Substitutions in a minibinder against KdsC

The target is the bacterial 3-deoxy-D-manno-octulosonate 8-phosphate phosphatase KdsC.

Target sequence: MDYNINSIKMIISDIDGVWTDGCVYIGNENYEMKKFNVNDGAGVALLRVSGIMLALISGRKSVATELRAAELKIEDVYNGTLNKIIPYEELKLKYNLKDSEIAYVGDDLIDIPVMEKVAVPIATQNAVDLCKKASVHTTSKSGGDGAFREAVEWILTEQGRLEQVILELKNKVLDLK

Starting binder sequence: SEELRRKLEYLIRLLREQQRAVARYARKLREAIEAGASEREIQEVASDLEASINQVESLKRQIVIAAERVAASQ

In silico complex, binder last:
């Protein structure tokens, strides 16, 4: 698909295998834990400064995902969604978006239906081969090791905006008291 | 318009597909109970069924909005 990177208004990201290494700790009484990389939080901050919207669509329902999203103040979270096309279409309706205005970061077969529709499908280094084939870019970092932040920085670099957005973020941080 | 009608038809197709998924999960739940599956396995299938129903409800809302847009364009 031909695409215009400057037309991207939203990034949609998977969680397991993108923000995590795909592992979960499972204990008694349905206890679950996930490990998130703090570098991806900086990716969220970069997006906010840049004006690009963020949504999360996770196939596995997880309290850990809800907690991390709340910590980062992410508004659009679909946690435990079996068919990712459905929240994808809901987001397009909510924000009046076209397929050409959306990037998606995924790692596995469940992501492919959405990756085939978006203008800028991105696979993580650890993604299955079919997911990488559906992508226009594969990150060098694996999920859980900063892949999401790398995807954000790659988009901003391709737009020619990364250095400016970093400077704007730095200025906002210096203004915090 | 023609584009709005195509979108509505697309959402209706998704709804039909998701309704079939609900039926599959409901059958899977019944079969698990009849087979004497563990409480954990039954709860997992029931959770999948609930998620599939929630997706039907989301599609119904999207369809109502899409239908209203078609009506407004006439």
């Amino acid at each position: 698909m031909d695409y215009n990177i400057n037309s991207i208004k939203m990034i949609i990201s998977d969680i397991d295998g993108v923000w995590t290494d795909g592992c979960v700790y499972i204990g008694n009484e349905n206890y679950e834990m996930k490990k998130f990389n703090v570098n991806d939080g900086a990716g969220v901050a970069l997006l906010r400064v840049s004006g690009i919207m963020l949504a999360l669509i996770s196939g596995r329902k997880s309290v850990a995902t809800e907690l991390r999203a709340a910590e980062l103040k992410i508004e659009d979270v679909y946690n435990g969604t079996l068919n990712k096309i459905i929240p994808y279409e809901e987001l397009k309706l909510k924000y009046n978006l076209k397929d050409s205005e959306i990037a998606y970061v995924g790692d596995d077969l469940i992501d492919i239906p959405v990756m085939e529709k978006v203008a800028v499908p991105i696979a993580t280094q650890n993604a299955v081969d079919l997911c990488k084939k559906a992508s226009v870019h594969t990150t060098s970092k694996s999920g859980g090791d900063g892949a999401f932040r790398e995807a954000v920085e790659w988009i901003l670099t391709e737009q020619g905006r990364l250095e400016q957005v970093i400077l704007e973020l730095k200025n906002k941080v210096l203004d915090l008291k | 318009s023609e584009e709005l009608r195509r979108k509505l038809e697309y959402l209706i197709r998704l709804l039909r597909e998701q309704q079939r998924a609900v039926a599959r999960y409901a059958r899977k739940l019944r079969e698990a109970i009849e087979a004497g599956a563990s409480e954990r396995e039954i709860q997992e299938v029931a959770s999948d069924l609930e998620a599939s129903i929630n997706q039907v409800e989301s599609l119904k809302r999207q369809i109502v909005i899409a239908a209203e847009r078609v009506a407004a364009s006439q």

All structures and effects on binding described here are computed, not measured in the laboratory.

1. With D48N and Q62L, the binder outperforms the starting design in silico. On its second helix, Gln62 hydrogen-bonds to the backbone of target Ile86 and lies against Glu89, Glu90 and Leu93. Leu62 gives up the bond but keeps the packing, which may suit a nonpolar side chain. Binder position 48 grazes target Leu82 either way. Elsewhere, binder Leu11 now meets target Glu89, binder Arg69 bonds to the target's Leu93 backbone, and binder Lys7 nears the like-charged target Lys92. This design becomes the current lead.

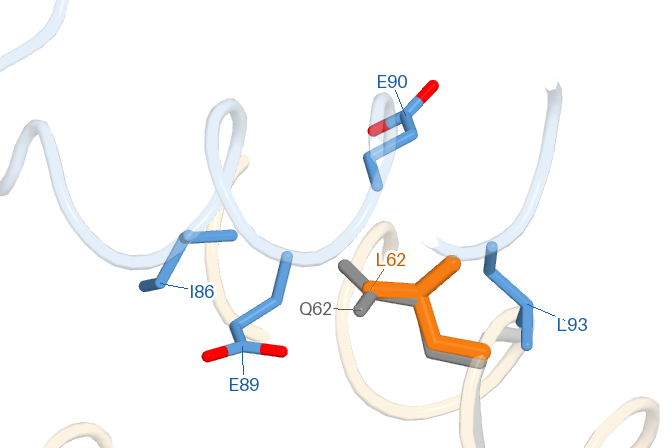
Q62L beside target Ile86, Glu89, Glu90 and Leu93, with the old side chain gray, the new one orange and target residues blue. Dashes in these pictures mark polar contacts in a single prediction; the text follows the consensus of the predictions, so the two can differ.

2. Y25H and Q55M make the binder far less likely to bind, by the model. In the current lead, Tyr25 rests on target Leu82, while binder Gln55 fits against target Asn83 and Ile86 and hydrogen-bonds to the Asn83 backbone. Methionine lacks glutamine's amide and histidine offers less nonpolar surface than tyrosine, so either could be responsible. The variant cannot be placed reliably on the target, and neither substitution is kept.

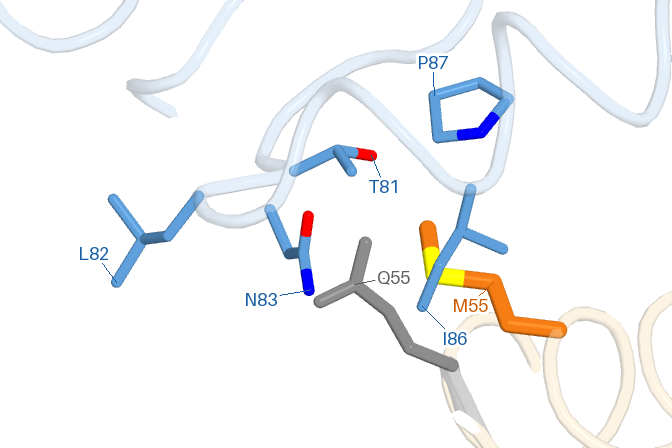
Q55M with target Thr81, Leu82, Asn83, Ile86 and Pro87.

3. After Q43H and A51E, predicted binding is essentially unchanged. Binder position 43 loses only a glancing contact with target Asn30, and binder Glu51 leans on target Leu82 as alanine does. The glutamate's methylene groups may stand in for the methyl group. The current lead stays.

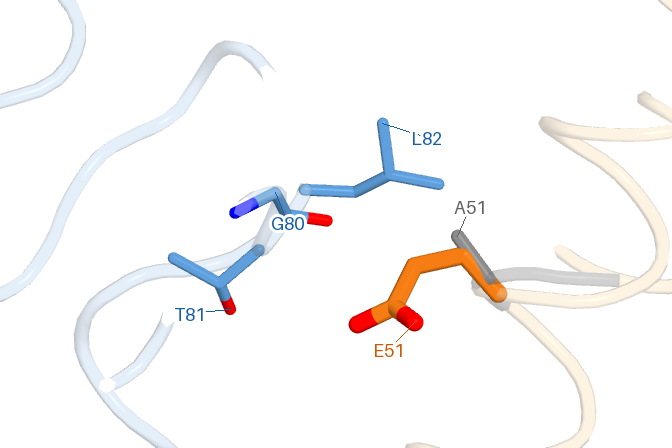
A51E next to target Gly80, Thr81 and Leu82.

4. The design carrying Q55S and R69L greatly underperforms in silico and is dropped. Its placement is uncertain, so only the old contacts offer clues. Serine is probably too short to reach the target's Asn83 backbone as Gln55 does, and a leucine side chain cannot reproduce Arg69's hydrogen bond to the target's Leu93 backbone.

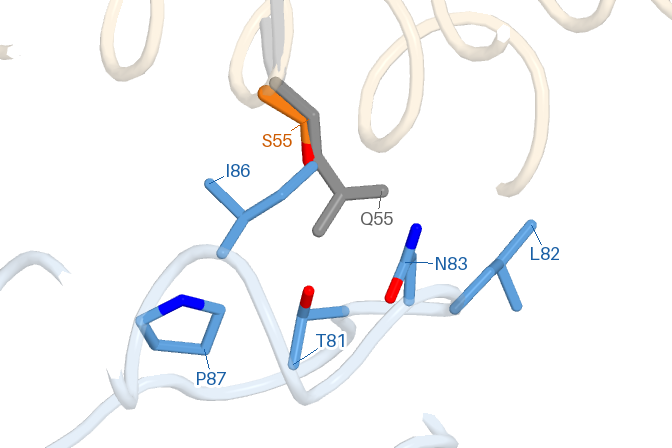
Q55S near target Leu82, Asn83 and Ile86.

5. Together, Y10Q and Q55T are predicted to be very harmful, and the current lead stands. No dependable bound structure emerges. The binder loses the Tyr10 ring that lies against target Glu89, and threonine, although polar, probably lacks Gln55's reach toward target Asn83. Every replacement of Gln55 so far fares badly, which suggests that it matters, though none is made alone.

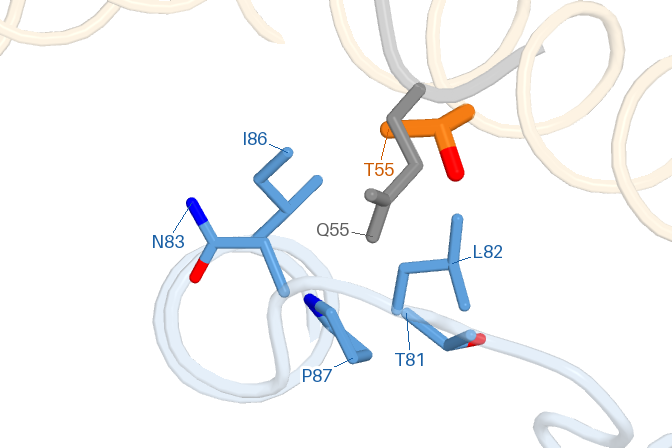
Q55T facing the target stretch from Thr81 to Asn83, with Ile86 and Pro87.

6. With A51V and S58E, the modelled interface improves. Binder Val51 touches target Thr81 as well as Leu82, plausibly covering this loop better than alanine. Binder Ser58 only brushes target Ile86 and Glu90, and its replacement puts a negative charge near Glu90, which would not be expected to help. Binder Gln18 also gains a hydrogen bond to target Asn83. Both substitutions enter the current lead.

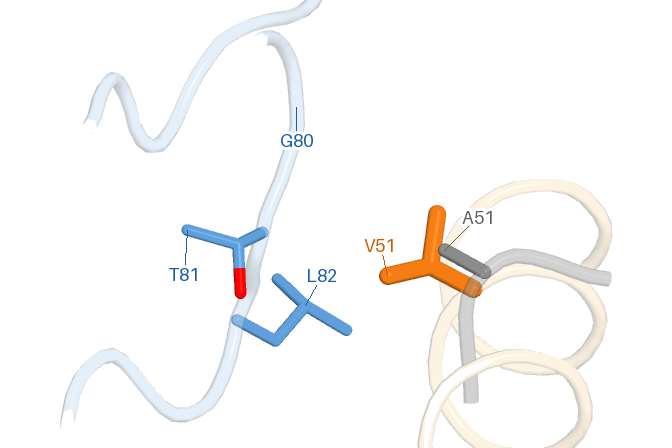
A51V alongside target Gly80, Thr81 and Leu82.

7. K7R and L62R sharply reduce predicted binding and are not retained. In the current lead, both positions touch target Leu93, and binder Leu62 also lies against target Glu89 and Glu90. Arginine might seem a natural partner for those glutamates, yet the model finds no convincing way to seat this variant. The site may favor compact nonpolar packing over an opposite charge.

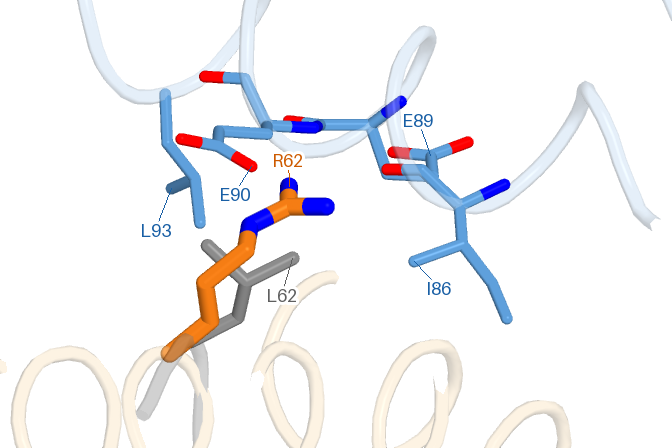
L62R, laid onto the earlier design's pose, with target Ile86, Glu89, Glu90 and Leu93.

8. Adding L49Y and N54R improves predicted binding, and this design becomes the current lead. Binder Asn54 has no lasting contact with the target, whereas the longer Arg54 hydrogen-bonds to the backbone of target Gly80. Binder Glu58 also no longer sits close to target Glu90. Position 49 of the binder makes no consistent contact before or after, so arginine is the likelier contributor.

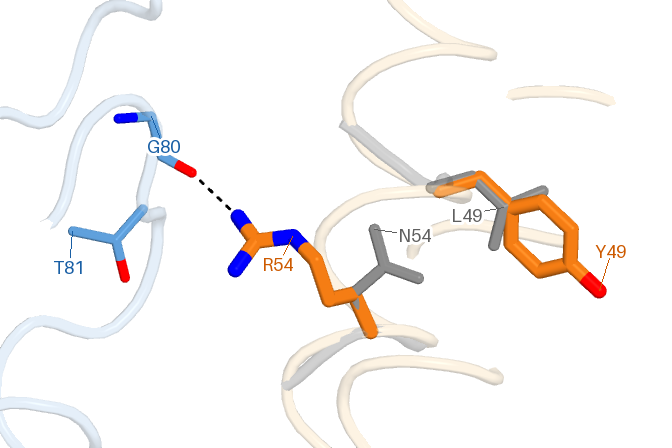
N54R and L49Y, shown with target Gly80 and Thr81.

9. When L14H and Q18I are made on the binder's first helix, the modelled interface deteriorates severely, leaving no trustworthy placement. Leu14 normally rests on target Ile85, while binder Gln18 touches target Ile86 and hydrogen-bonds to Asn83. The pair puts a polar ring at a hydrophobic contact and removes a bonding amide, and either could explain the loss. Both are discarded.

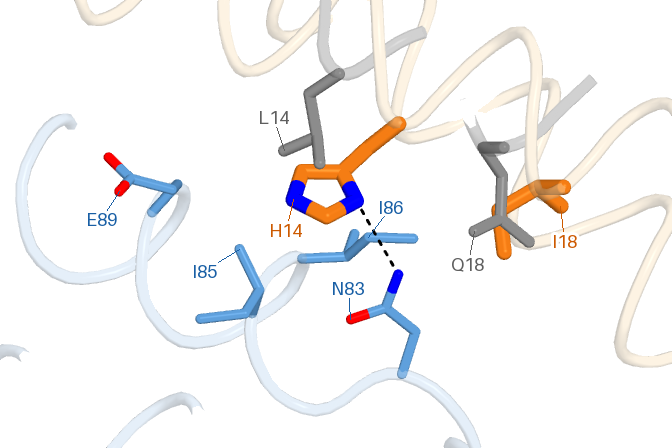
L14H and Q18I with target Asn83, Ile85, Ile86 and Glu89.

10. L15F with L62K underperforms the current lead by a wide margin in silico and is set aside. Binder Leu15 has no regular target contact, and the variant's own contacts cannot be read with confidence. As in design 7, a long cation replaces the leucine facing target Glu89, Glu90 and Leu93. That points to position 62, though the bulkier Phe15 could also disturb the binder.

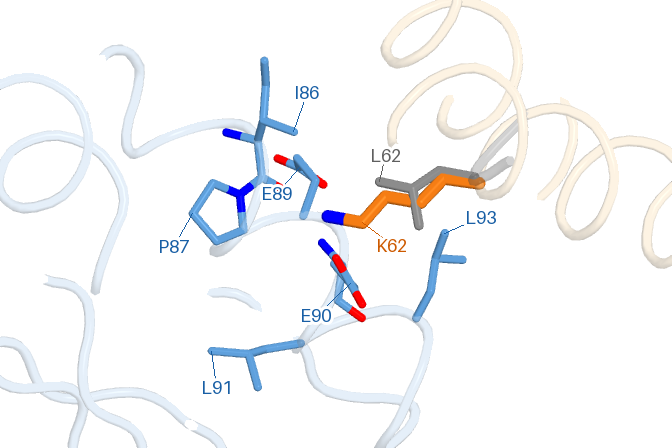
L62K, superimposed on the earlier design's pose, among target residues including Ile86, Glu89, Glu90 and Leu93.

11. K7T and R69Y leave predicted binding greatly reduced, so neither is adopted. Binder Lys7 sits near target Lys92; threonine removes that pairing of like charges and only skims target Leu93. Binder Tyr69 still lies against Leu93 but lacks arginine's hydrogen bond to its backbone. Losing this bond may outweigh any relief from repulsion.

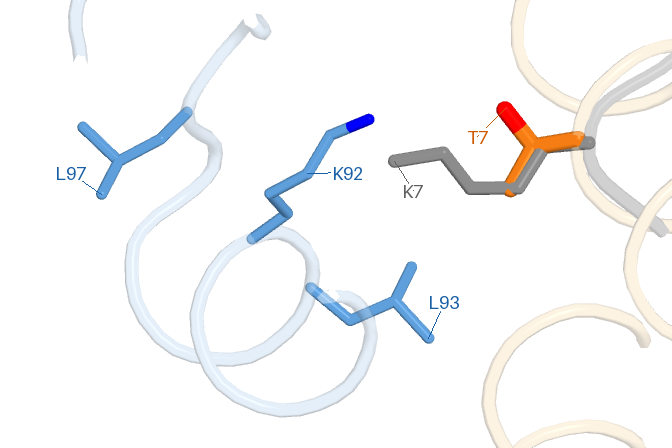
K7T near target Lys92, Leu93 and Leu97.

12. V51A and E68K give a design that is less likely to bind, by the model, and the current lead holds. Binder Ala51 still meets target Leu82, and binder position 68 has no stable contact in either form. However, binder Arg54 loses its hydrogen bond to target Gly80, and binder Gln55 loses those to target Thr81 and the Leu82 backbone. Valine may help position these neighbors against the loop.

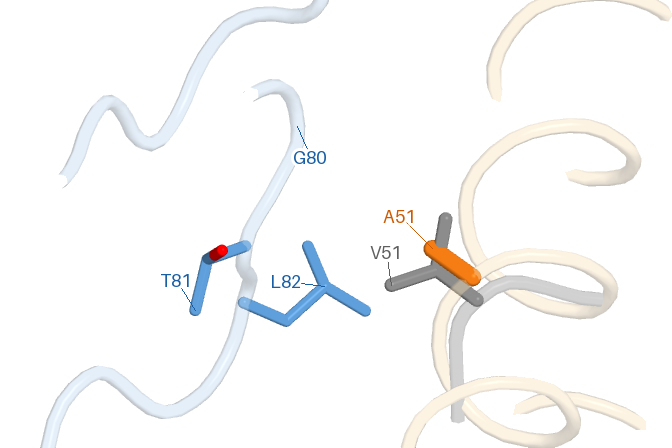
V51A beside target Gly80, Thr81 and Leu82.

13. The combination of L11V and R69F is predicted to be strongly harmful and is not kept. The shorter binder Val11 loses leucine's contact with target Glu89. Binder Phe69 touches target Leu93 but cannot hydrogen-bond to its backbone. Read alongside designs 4 and 11, this suggests that packing alone is insufficient at position 69, although each includes another substitution.

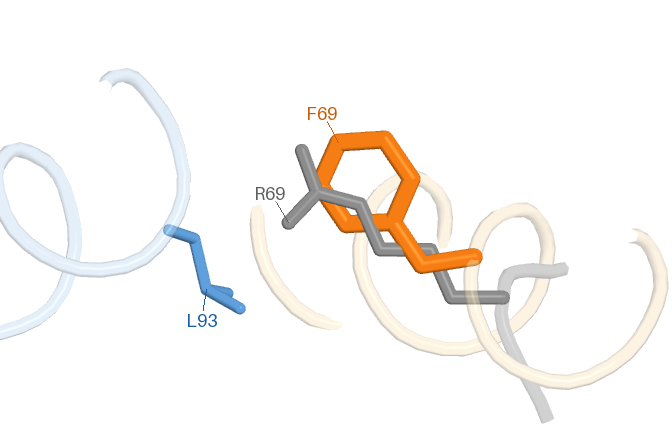
R69F with target Leu93.

14. With K7G and L11K, the binder falls far behind the current lead in silico, and both substitutions are dropped. Its bound arrangement is unresolved. Glycine may loosen the first helix, while lysine replaces the leucine lying on target Glu89. Charge alone would favor this pair, which removes a cation near target Lys92 and adds one near a glutamate, so packing or helix stability seems more important here.

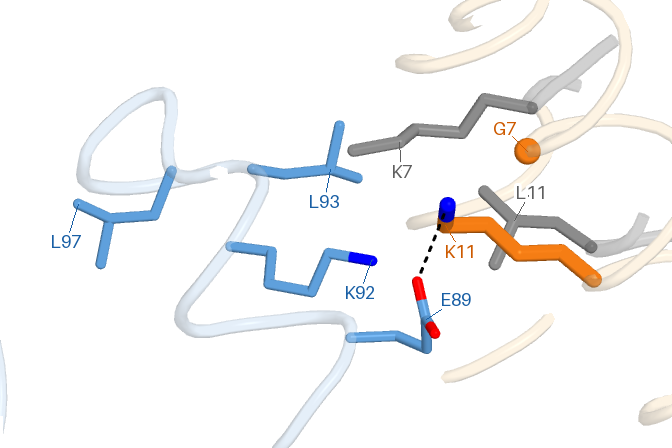
L11K and K7G with target Glu89, Lys92, Leu93 and Leu97.

15. V51A and L62M reduce predicted binding, leaving the current lead in place. Both positions keep their target partners, Leu82 for Ala51 and Glu89, Glu90 and Leu93 for Met62. The differences lie elsewhere: binder Leu11 leaves target Glu89, and binder Gln18 and Arg54 lose their hydrogen bonds. Binder Arg54 and Glu58 also approach the like-charged target Lys61 and Glu90, respectively. Both returns to alanine coincide with losing the bond to target Gly80, which supports a positioning role for Val51.

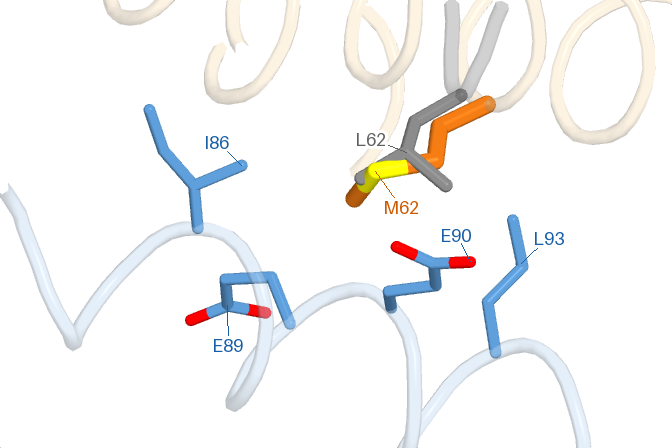
L62M amid target Ile86, Glu89, Glu90 and Leu93.

16. Under L11F and L14I, the modelled interface deteriorates, and the pair is not carried forward. Binder Phe11 reaches target Leu93 as well as Glu89, but binder Ile14 only grazes target Ile85 and Ile86, where leucine sits firmly on Ile85. Isoleucine branches closer to the backbone, and its poorer fit may cost more than the ring gains.

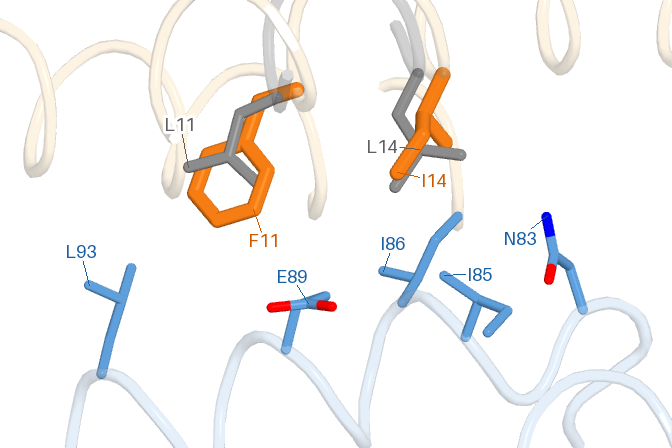
L11F and L14I with target Asn83, Ile85, Ile86, Glu89 and Leu93.

The best overall is design 8, which carries D48N, L49Y, A51V, N54R, S58E and Q62L. It far outperforms the starting binder in silico, and its interface is predicted with confidence.

Final binder sequence: SEELRRKLEYLIRLLREQQRAVARYARKLREAIEAGASEREIQEVASNYEVSIRQVEELKRLIVIAAERVAASQ

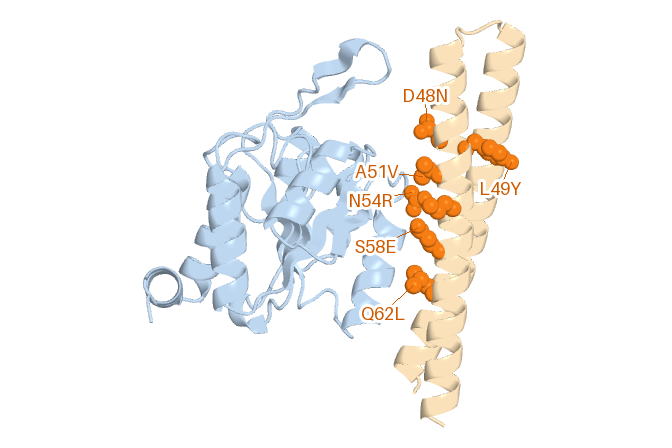
The whole final complex, with the target pale blue, the binder pale orange and side chains that differ from the start as orange spheres.

The predictions favor a binder that covers the target's Gly80 to Asn83 loop and the following helix with largely nonpolar side chains. Binder Tyr25 and Val51, joined by Asn48, lie on target Leu82, and binder Leu14 and Leu59 meet target Ile85 and Ile86, respectively. Binder Tyr10 and Leu11 rest on target Glu89, while binder Leu62 spans target Glu89, Glu90 and Leu93.

They also favor long polar side chains that can form hydrogen bonds, often to backbone. Binder Gln55 reaches target Thr81, Leu82 and Asn83, while binder Gln18, Arg54 and Arg69 reach target Asn83, Gly80 and Leu93, respectively.

Because substitutions come in pairs, single-position preferences remain inferences. With that caution, the predictions argue against replacing binder Gln55 or Arg69, shrinking Val51, reshaping Leu14, or placing cations at positions 11 and 62 merely because target glutamates are nearby.